The target is a bacterial carrier domain-containing protein, and the sequence used here may be just one domain of it.

Target sequence: MSGSQNEKLKYELKKLIIETCRKTVTPESVSDDEPILGSDSVLGLDSLDVLELSVVFKSRYGVRIADSKEALRVMKSINTLADIIQPE

The starting design was a 91-residue minibinder: SNFWVFFMYIPKNELEVKLIIDDINITIRFPLPFPEKGKGSSELMKEIEKIAEEMHRDVKDTPDEDEIILKLIKYLRKMKRLIKEYAKKNQ

This is the structural model for those sequences.
């Protein structure tokens, strides 16, 4: 089962992002497939949020993100992030 | 861990910050709210330099790479807020 099919993991990721980045939205308001970066998304993550999350994801899931471009790719959506954490 | 932070005033009125921590290489750019020539740029840059000095003092004895990164984020957010406030004040 890939991470994007794992509803428990995706909910935990939404909670972790909201708590880490001190957002005021609920996990239920976050779409699985829509962008999580930028002012037009519900989460509205900026580059500093992405960097902070890379530290947390390394600690929690062992995911290592070595540069800014990789970080943007990995954090495209909740589904993309979940598939990186749990590829199969 | 070796760590390096580089600040560079680049064309188009941007502040570029490069973070190099072992094999991690991250570049962040902040737009600066100046006309190409303006008195406000000197004042803002002095305040950014004060934050950078505080950052170096806070980080210099920090051995853990992840803790270094989290501290740097704190000061970079402070710089971003400062730049935003200057932009608003000069509208």
């Amino acid at each position: 089962m890939s991470g994007s099919q794992n509803e428990k993991l995706k909910y935990e990721l939404k909670k972790l992002i909201i708590e880490t980045c001190r957002k005021t939205v609920t996990p239920e308001s976050v779409s699985d497939d829509e962008p999580i970066l930028g002012s037009d998304s519900v989460l509205g993550l900026d580059s500093l949020d992405v960097l902070e999350l890379s530290v947390v994801f390394k600690s929690r899931y062992g995911v290592r993100i070595a540069d800014s471009k990789e970080a943007l790719r990995v954090m495209k959506s909740i589904n993309t992030l979940a598939d990186i954490i749990q590829p199969e | 861990s070796n760590f390096w932070v580089f600040f560079m005033y680049i064309p188009k009125n941007e502040l570029e910050v490069k973070l190099i921590i072992d094999d991690i290489n991250i570049t962040i750019r902040f737009p600066l709210p100046f006309p190409e020539k303006g008195k406000g740029s000197s004042e803002l840059m002095k305040e950014i330099e004060k934050i950078a000095e505080e950052m170096h003092r806070d980080v210099k004895d920090t051995p853990d790479e992840d803790e270094i990164i989290l501290k740097l984020i704190k000061y970079l957010r402070k710089m971003k807020r400062l730049i935003k406030e200057y932009a608003k004040k000069n509208q």

The site on the target centered on a helix, where the hydrophobic Leu48, Leu51 and Val55 lay among Ser47 and the acidic Asp49 and Glu52, with Asp46 just before them. Alongside ran a loop from Arg64 to Asp67, leading into Ser68. The binder met this surface mainly with its second strand and second helix. Every structure described here was modeled, so read each effect on binding as a prediction, not a measurement.

Each variant carried one substitution in the binder and was compared with the best design up to that point, called the template. The starting design was the first template.

## Variant 1: p.Ile73Met

Where p.Ile73Met was made, the binder's predicted affinity slipped. Ile73, on the second helix, had rested against the target's Leu51 and Glu52. Methionine kept both contacts and also reached target Leu48, but binder Arg77 lost its own contact with that leucine. The longer, more flexible side chain may have disturbed its neighbor more than it improved the packing.

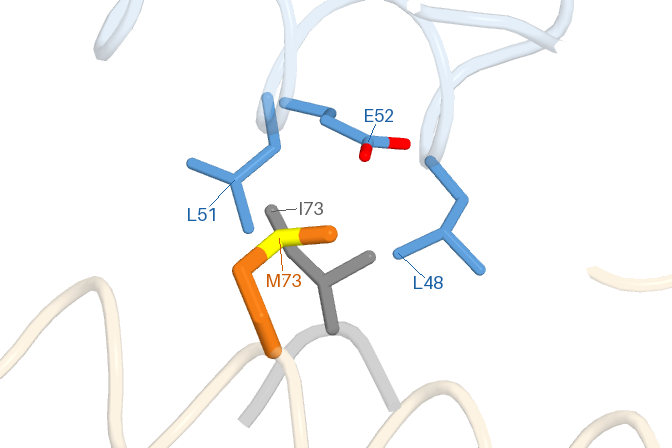
The p.Ile73Met substitution, with the old side chain in gray, the new one in orange and target Leu48, Leu51 and Glu52 in blue. Dashes in these pictures mark polar contacts in a single prediction; some don't hold up in repeat predictions, and the text doesn't count them.

## Variant 2: p.Glu65Asp

In silico, p.Glu65Asp left affinity for the target about the same, and it was not kept. Glu65, on the second helix, had only grazed the target's Lys58 and Arg64, and the shorter aspartate made no lasting contact. Binder Phe30 gained a contact with target Leu48, without a net benefit.

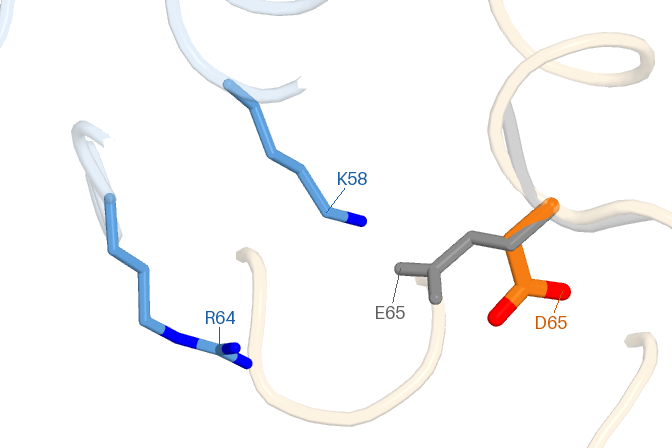
The p.Glu65Asp substitution with target Lys58 and Arg64.

## Variant 3: p.Leu76Ala

Carrying p.Leu76Ala, the binder formed a weaker modeled interaction than the template did. Alanine still touched target Leu48 from the second helix, yet three links to the target disappeared elsewhere: the salt bridge from binder Asp23 to Arg64, and the backbone hydrogen bonds from binder Asn25 to Ala66 and binder Thr27 to Ser68. Leucine's bulk probably helped seat the binder so that these could form.

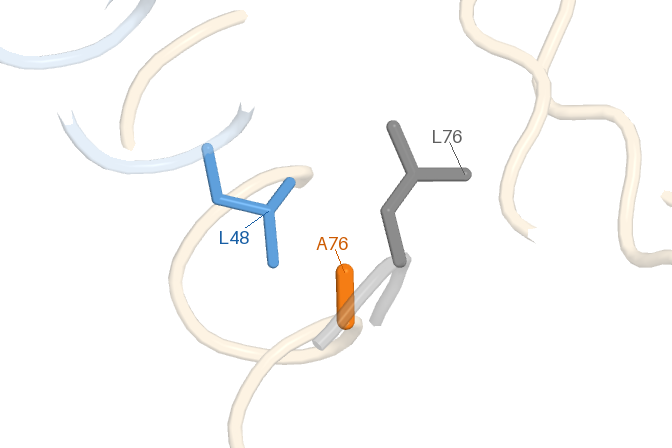
The p.Leu76Ala substitution beside target Leu48.

## Variant 4: p.Ile28Ser

With p.Ile28Ser, computed affinity fell. Ile28, on the second strand, had brushed the target's Ser47, Leu48 and Leu51, whereas serine held no contact and the binder shifted. Binder Leu19 and Asp23 now met target Ser47, while the links from binder Asp23, Asn25 and Ile26 to target Arg64, Ala66 and Leu51, respectively, were lost. Even a lightly touching hydrophobic residue may help hold a binder in place.

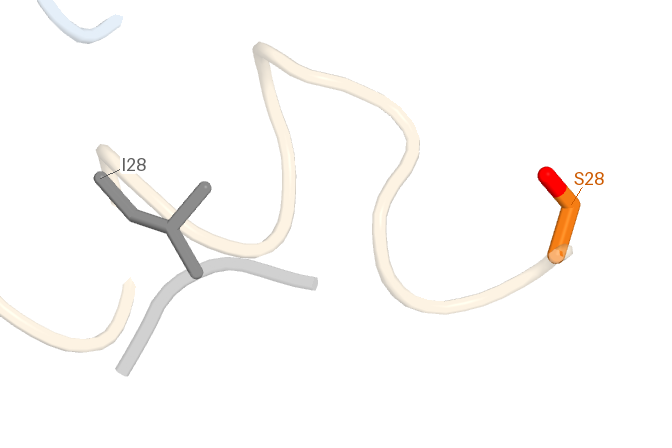
The p.Ile28Ser substitution, with the old binder superimposed on the new pose and no target residue near enough to draw.

## Variant 5: p.Leu19Tyr

In the model, p.Leu19Tyr lowered affinity for the target. Leu19, on the first strand, had just reached target Leu51, and tyrosine found no stable partner there. So small a change in contacts does not readily explain the loss, although the larger ring may have fitted poorly.

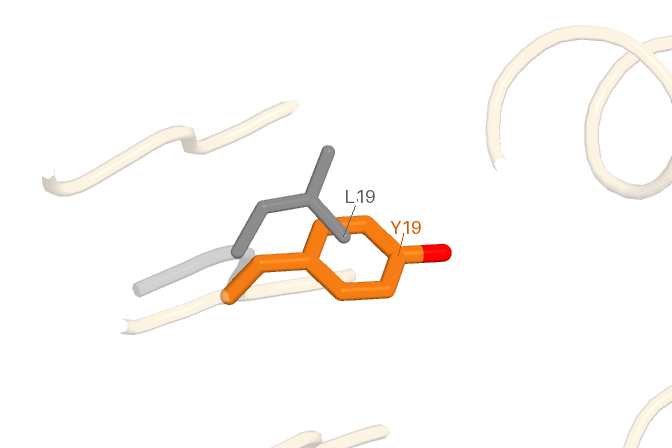
The p.Leu19Tyr substitution, with the old binder overlaid on the new pose and no target residue within drawing range.

## Variant 6: p.Arg77Lys

With p.Arg77Lys, the predicted interaction roughly matched the template's, so arginine stayed. From the second helix, Arg77 had leaned on target Leu48 and formed salt bridges with Asp49 and Glu52. Of these partners lysine kept only Glu52, and both side chains sat near the like-charged target Arg22. Binder Ile28 gained contact with target Leu51 and binder Arg29 with target Ser47, while binder Asp66 and Ile69 lost packing against the target helix. The gains and losses apparently canceled.

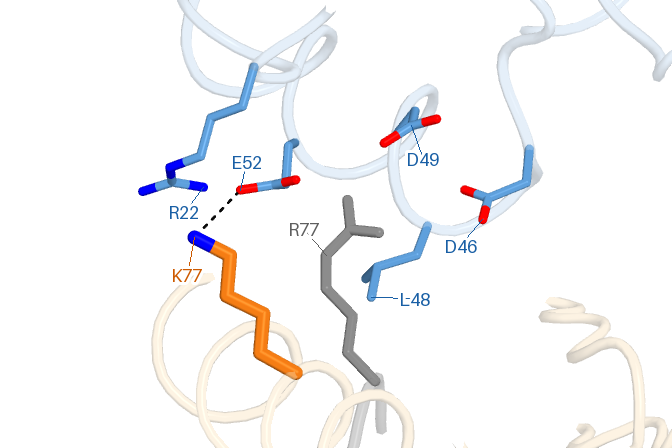
The p.Arg77Lys substitution among target Arg22, Asp46, Leu48, Asp49 and Glu52.

## Variant 7: p.Asp23Tyr

Where p.Asp23Tyr was made, predicted affinity dropped sharply. Asp23, in a binder loop, had formed a salt bridge with target Arg64. With tyrosine, the binder could not be placed reliably on the target, so its contacts were unknown. Exchanging a charge pair for a bulky neutral ring was a plausible cause.

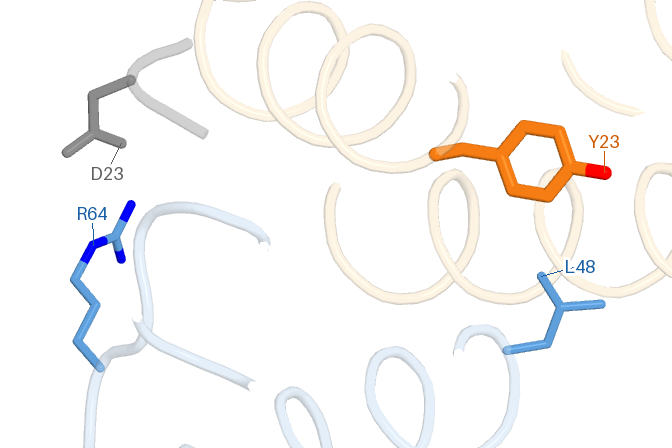
The p.Asp23Tyr variant laid onto the earlier design's pose, with target Leu48 and Arg64.

## Variant 8: p.Asp23Glu

The p.Asp23Glu substitution was expected to lower affinity for the target. Glutamate preserved the negative charge but did not maintain the salt bridge to target Arg64, and binder Thr27 lost its backbone hydrogen bond to target Ser68. Taken with the tyrosine result, this suggested that the loop needed aspartate's short reach as well as its charge.

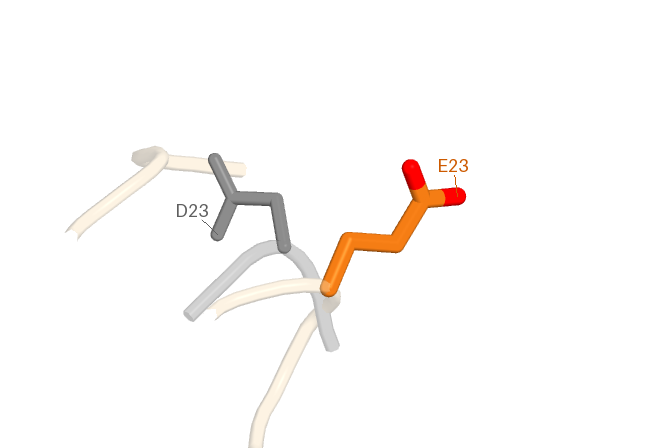
The p.Asp23Glu substitution, with the old binder superimposed on the new pose and no target residue close enough to show.

## Variant 9: p.Lys80Phe

Carrying p.Lys80Phe, the binder formed a far weaker predicted interaction than the template did. Lys80, on the second helix, had paired with target Asp46, and the variant yielded no dependable binding arrangement. Phenylalanine cannot form that salt bridge, and its nonpolar ring probably suited this acidic edge of the site poorly.

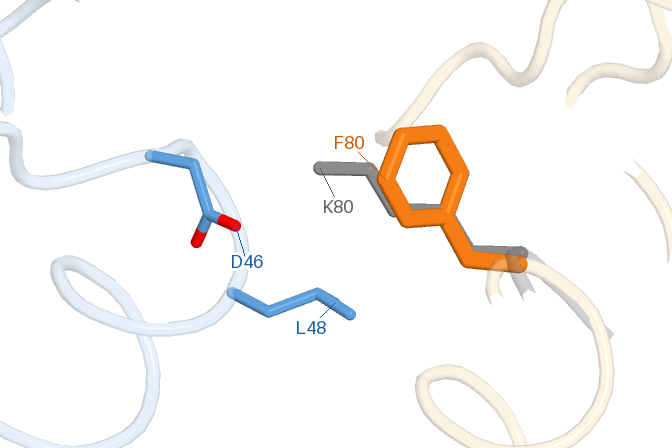
The p.Lys80Phe substitution with target Asp46 and Leu48.

## Variant 10: p.Ile24Tyr

With p.Ile24Tyr, modeled affinity was essentially preserved, and the template remained as it was. Ile24, on the second strand, had skimmed the target's Arg64 and Ala66, and tyrosine settled against both. Fuller contact brought no clear gain, for reasons the contacts did not reveal.

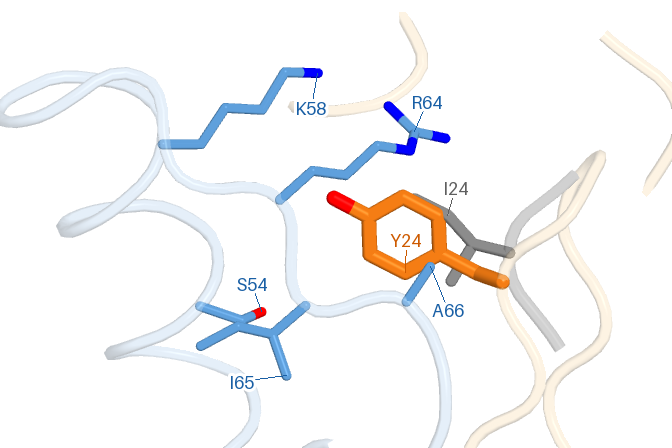
The p.Ile24Tyr substitution with target Ser54, Lys58, Arg64, Ile65 and Ala66.

## Variant 11: p.Ile73Lys

In silico, p.Ile73Lys greatly lowered affinity for the target. Isoleucine had lain against target Leu51 and Glu52, but with lysine the binder's position became uncertain. Although Glu52 offered an opposite charge, the cost of burying a charged group beside Leu51 likely dominated. Both replacements of binder Ile73 pointed to a preference for a compact hydrophobic side chain.

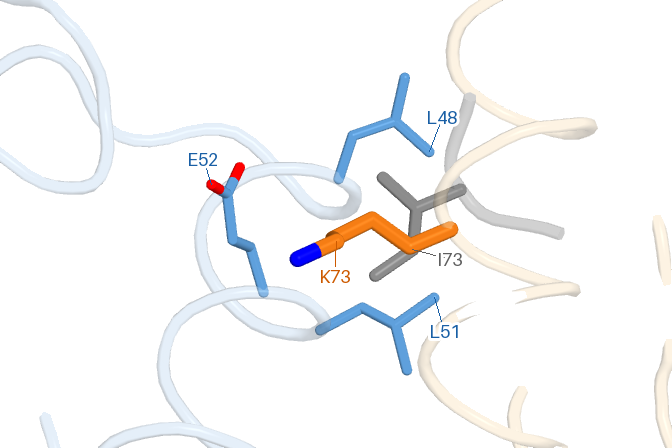
The p.Ile73Lys substitution with target Leu48, Leu51 and Glu52.

## Variant 12: p.Lys80Arg

Carrying p.Lys80Arg, the binder formed a stronger predicted interaction than the template did, and this variant became the new template. Lysine had bridged only to target Asp46, whereas arginine paired with both Asp46 and Asp49 and lay against Leu48. Its broad guanidinium group can engage neighboring carboxylates together, which probably explained the gain.

The binder's second strand also engaged more fully: Ile28 met target Leu51, Phe30 met target Leu48, and Arg29 made a backbone hydrogen bond to target Ser47. In exchange, binder Asp66 and Leu70 left target Val55, and binder Arg77 gave up its bridge to target Asp49.

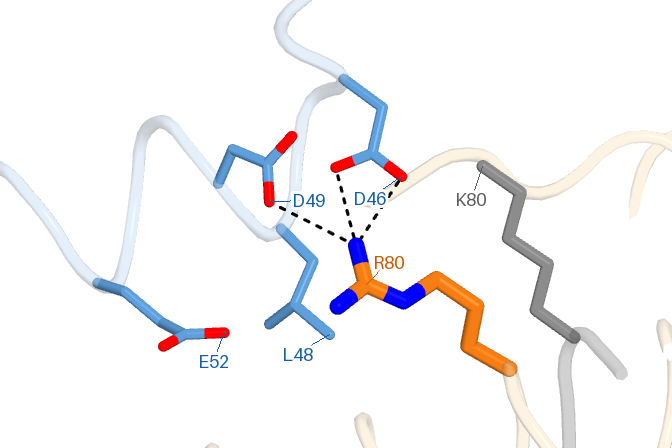
The p.Lys80Arg substitution among target Asp46, Leu48, Asp49 and Glu52.

## Variant 13: p.Glu65Tyr

Where p.Glu65Tyr was made, computed affinity held about level, and the substitution was not adopted. In the new template, Glu65 had formed a salt bridge with target Arg64, while tyrosine made no persistent contact. That bridge seemed dispensable, perhaps because binder Asp23 already paired with the same arginine.

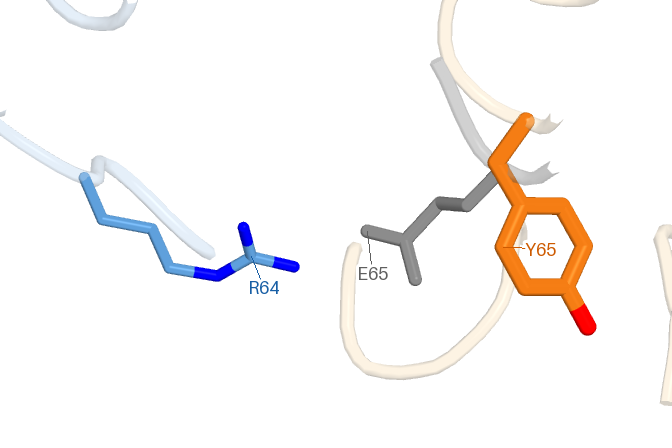
The p.Glu65Tyr substitution with target Arg64.

## Variant 14: p.Arg29Ile

The p.Arg29Ile substitution was predicted to lower affinity severely. Arg29, on the second strand, had made a backbone hydrogen bond to target Ser47, and the variant gave no trustworthy model of the complex. Isoleucine has the same backbone groups, so that contact alone does not explain the result. Its branched, nonpolar side chain may have been unsuited to the surroundings.

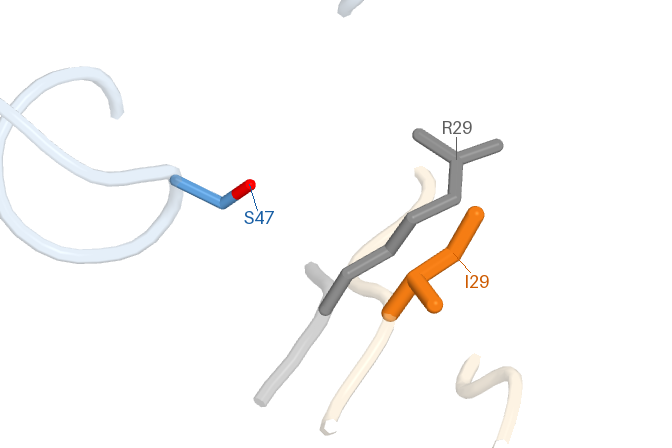
The p.Arg29Ile substitution with target Ser47.

## Variant 15: p.Arg29His

With p.Arg29His, the modeled interaction was about as strong as the template's, and arginine was retained. Histidine preserved the backbone hydrogen bond to target Ser47. Set beside the isoleucine result, this suggested that the position could do without arginine's length and full charge if the replacement was polar or unbranched near the backbone.

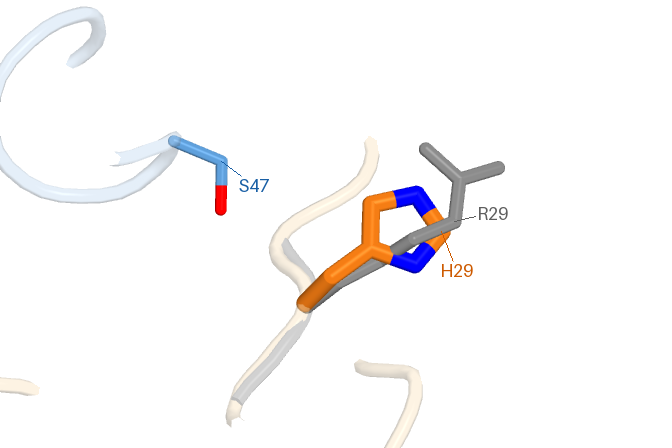
The p.Arg29His substitution beside target Ser47.

## Variant 16: p.Phe30Ile

Where p.Phe30Ile was made, predicted affinity declined. Phe30, on the second strand, had rested on target Leu48, and isoleucine did not sustain the contact. Hydrophobic character alone appeared insufficient without the reach of the aromatic ring.

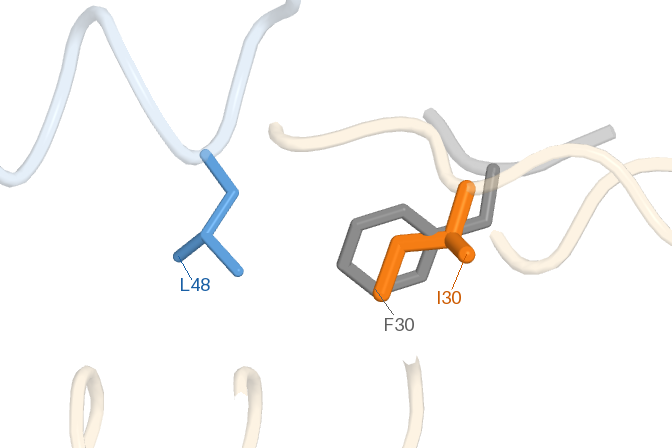
The p.Phe30Ile substitution with target Leu48.

## Variant 17: p.Ile26Met

In silico, p.Ile26Met raised affinity for the target greatly, and it was carried forward. In the template, Ile26 on the second strand had contacted only target Asp67. Methionine kept that contact and added target Leu51 and Ile65, while binder Leu19 also closed onto Leu51. The long, flexible side chain probably filled the space between the target's helix and loop.

The gain came despite the loss of a backbone hydrogen bond between binder Asn25 and target Ser68, and of the salt bridges from binder Glu65 and Asp66 to target Arg64 and Lys58, respectively.

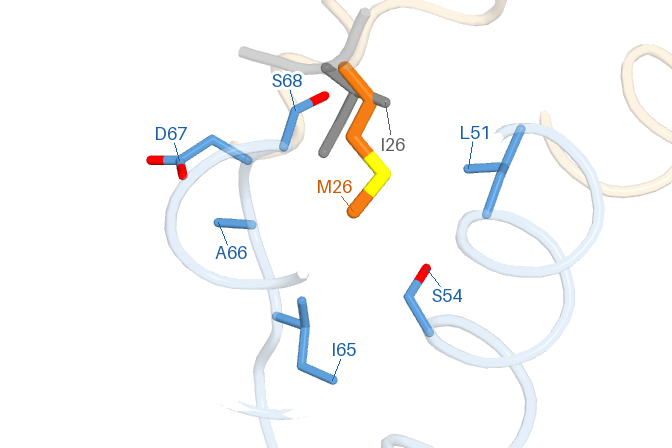
The p.Ile26Met substitution among target Leu51, Ser54, Ile65, Ala66, Asp67 and Ser68.

## The resulting design

The best design overall carried p.Ile26Met + p.Lys80Arg and was predicted to bind far more strongly than the starting design.

Final sequence: SNFWVFFMYIPKNELEVKLIIDDINMTIRFPLPFPEKGKGSSELMKEIEKIAEEMHRDVKDTPDEDEIILKLIKYLRKMRRLIKEYAKKNQ

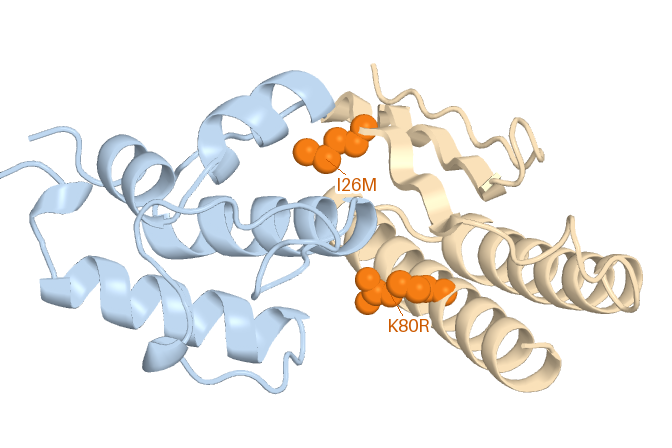
The whole final complex, with the target in pale blue, the binder in pale orange and the side chains changed by p.Ile26Met + p.Lys80Arg as orange spheres.

## What this target wants from a binder

The predictions favored close hydrophobic packing around the target's Leu48 and Leu51. On the binder, that meant a long, flexible methionine at 26 spanning target Leu51 and Ile65, isoleucines at 28 and 73, an aromatic ring at 30, and leucines at 19 and 76. Shape mattered at each position, since the same change from isoleucine to methionine helped at 26 and hurt at 73.

Around this core, the models favored an arginine at binder position 80 for target Asp46 and Asp49, and a short acidic aspartate at 23 for target Arg64. Backbone hydrogen bonds from binder positions 25, 27 and 29 tied the second strand to target Ala66, Ser68 and Ser47, respectively. Binder positions 24, 65 and 77 tolerated the replacements tried, without benefit.

The predictions argued against shrinking binder residues 28, 30 or 76, putting tyrosine at 19, or lengthening the acid at 23. They weighed most heavily against an aromatic ring in place of the charge at 23 or 80, lysine at 73, and isoleucine at 29.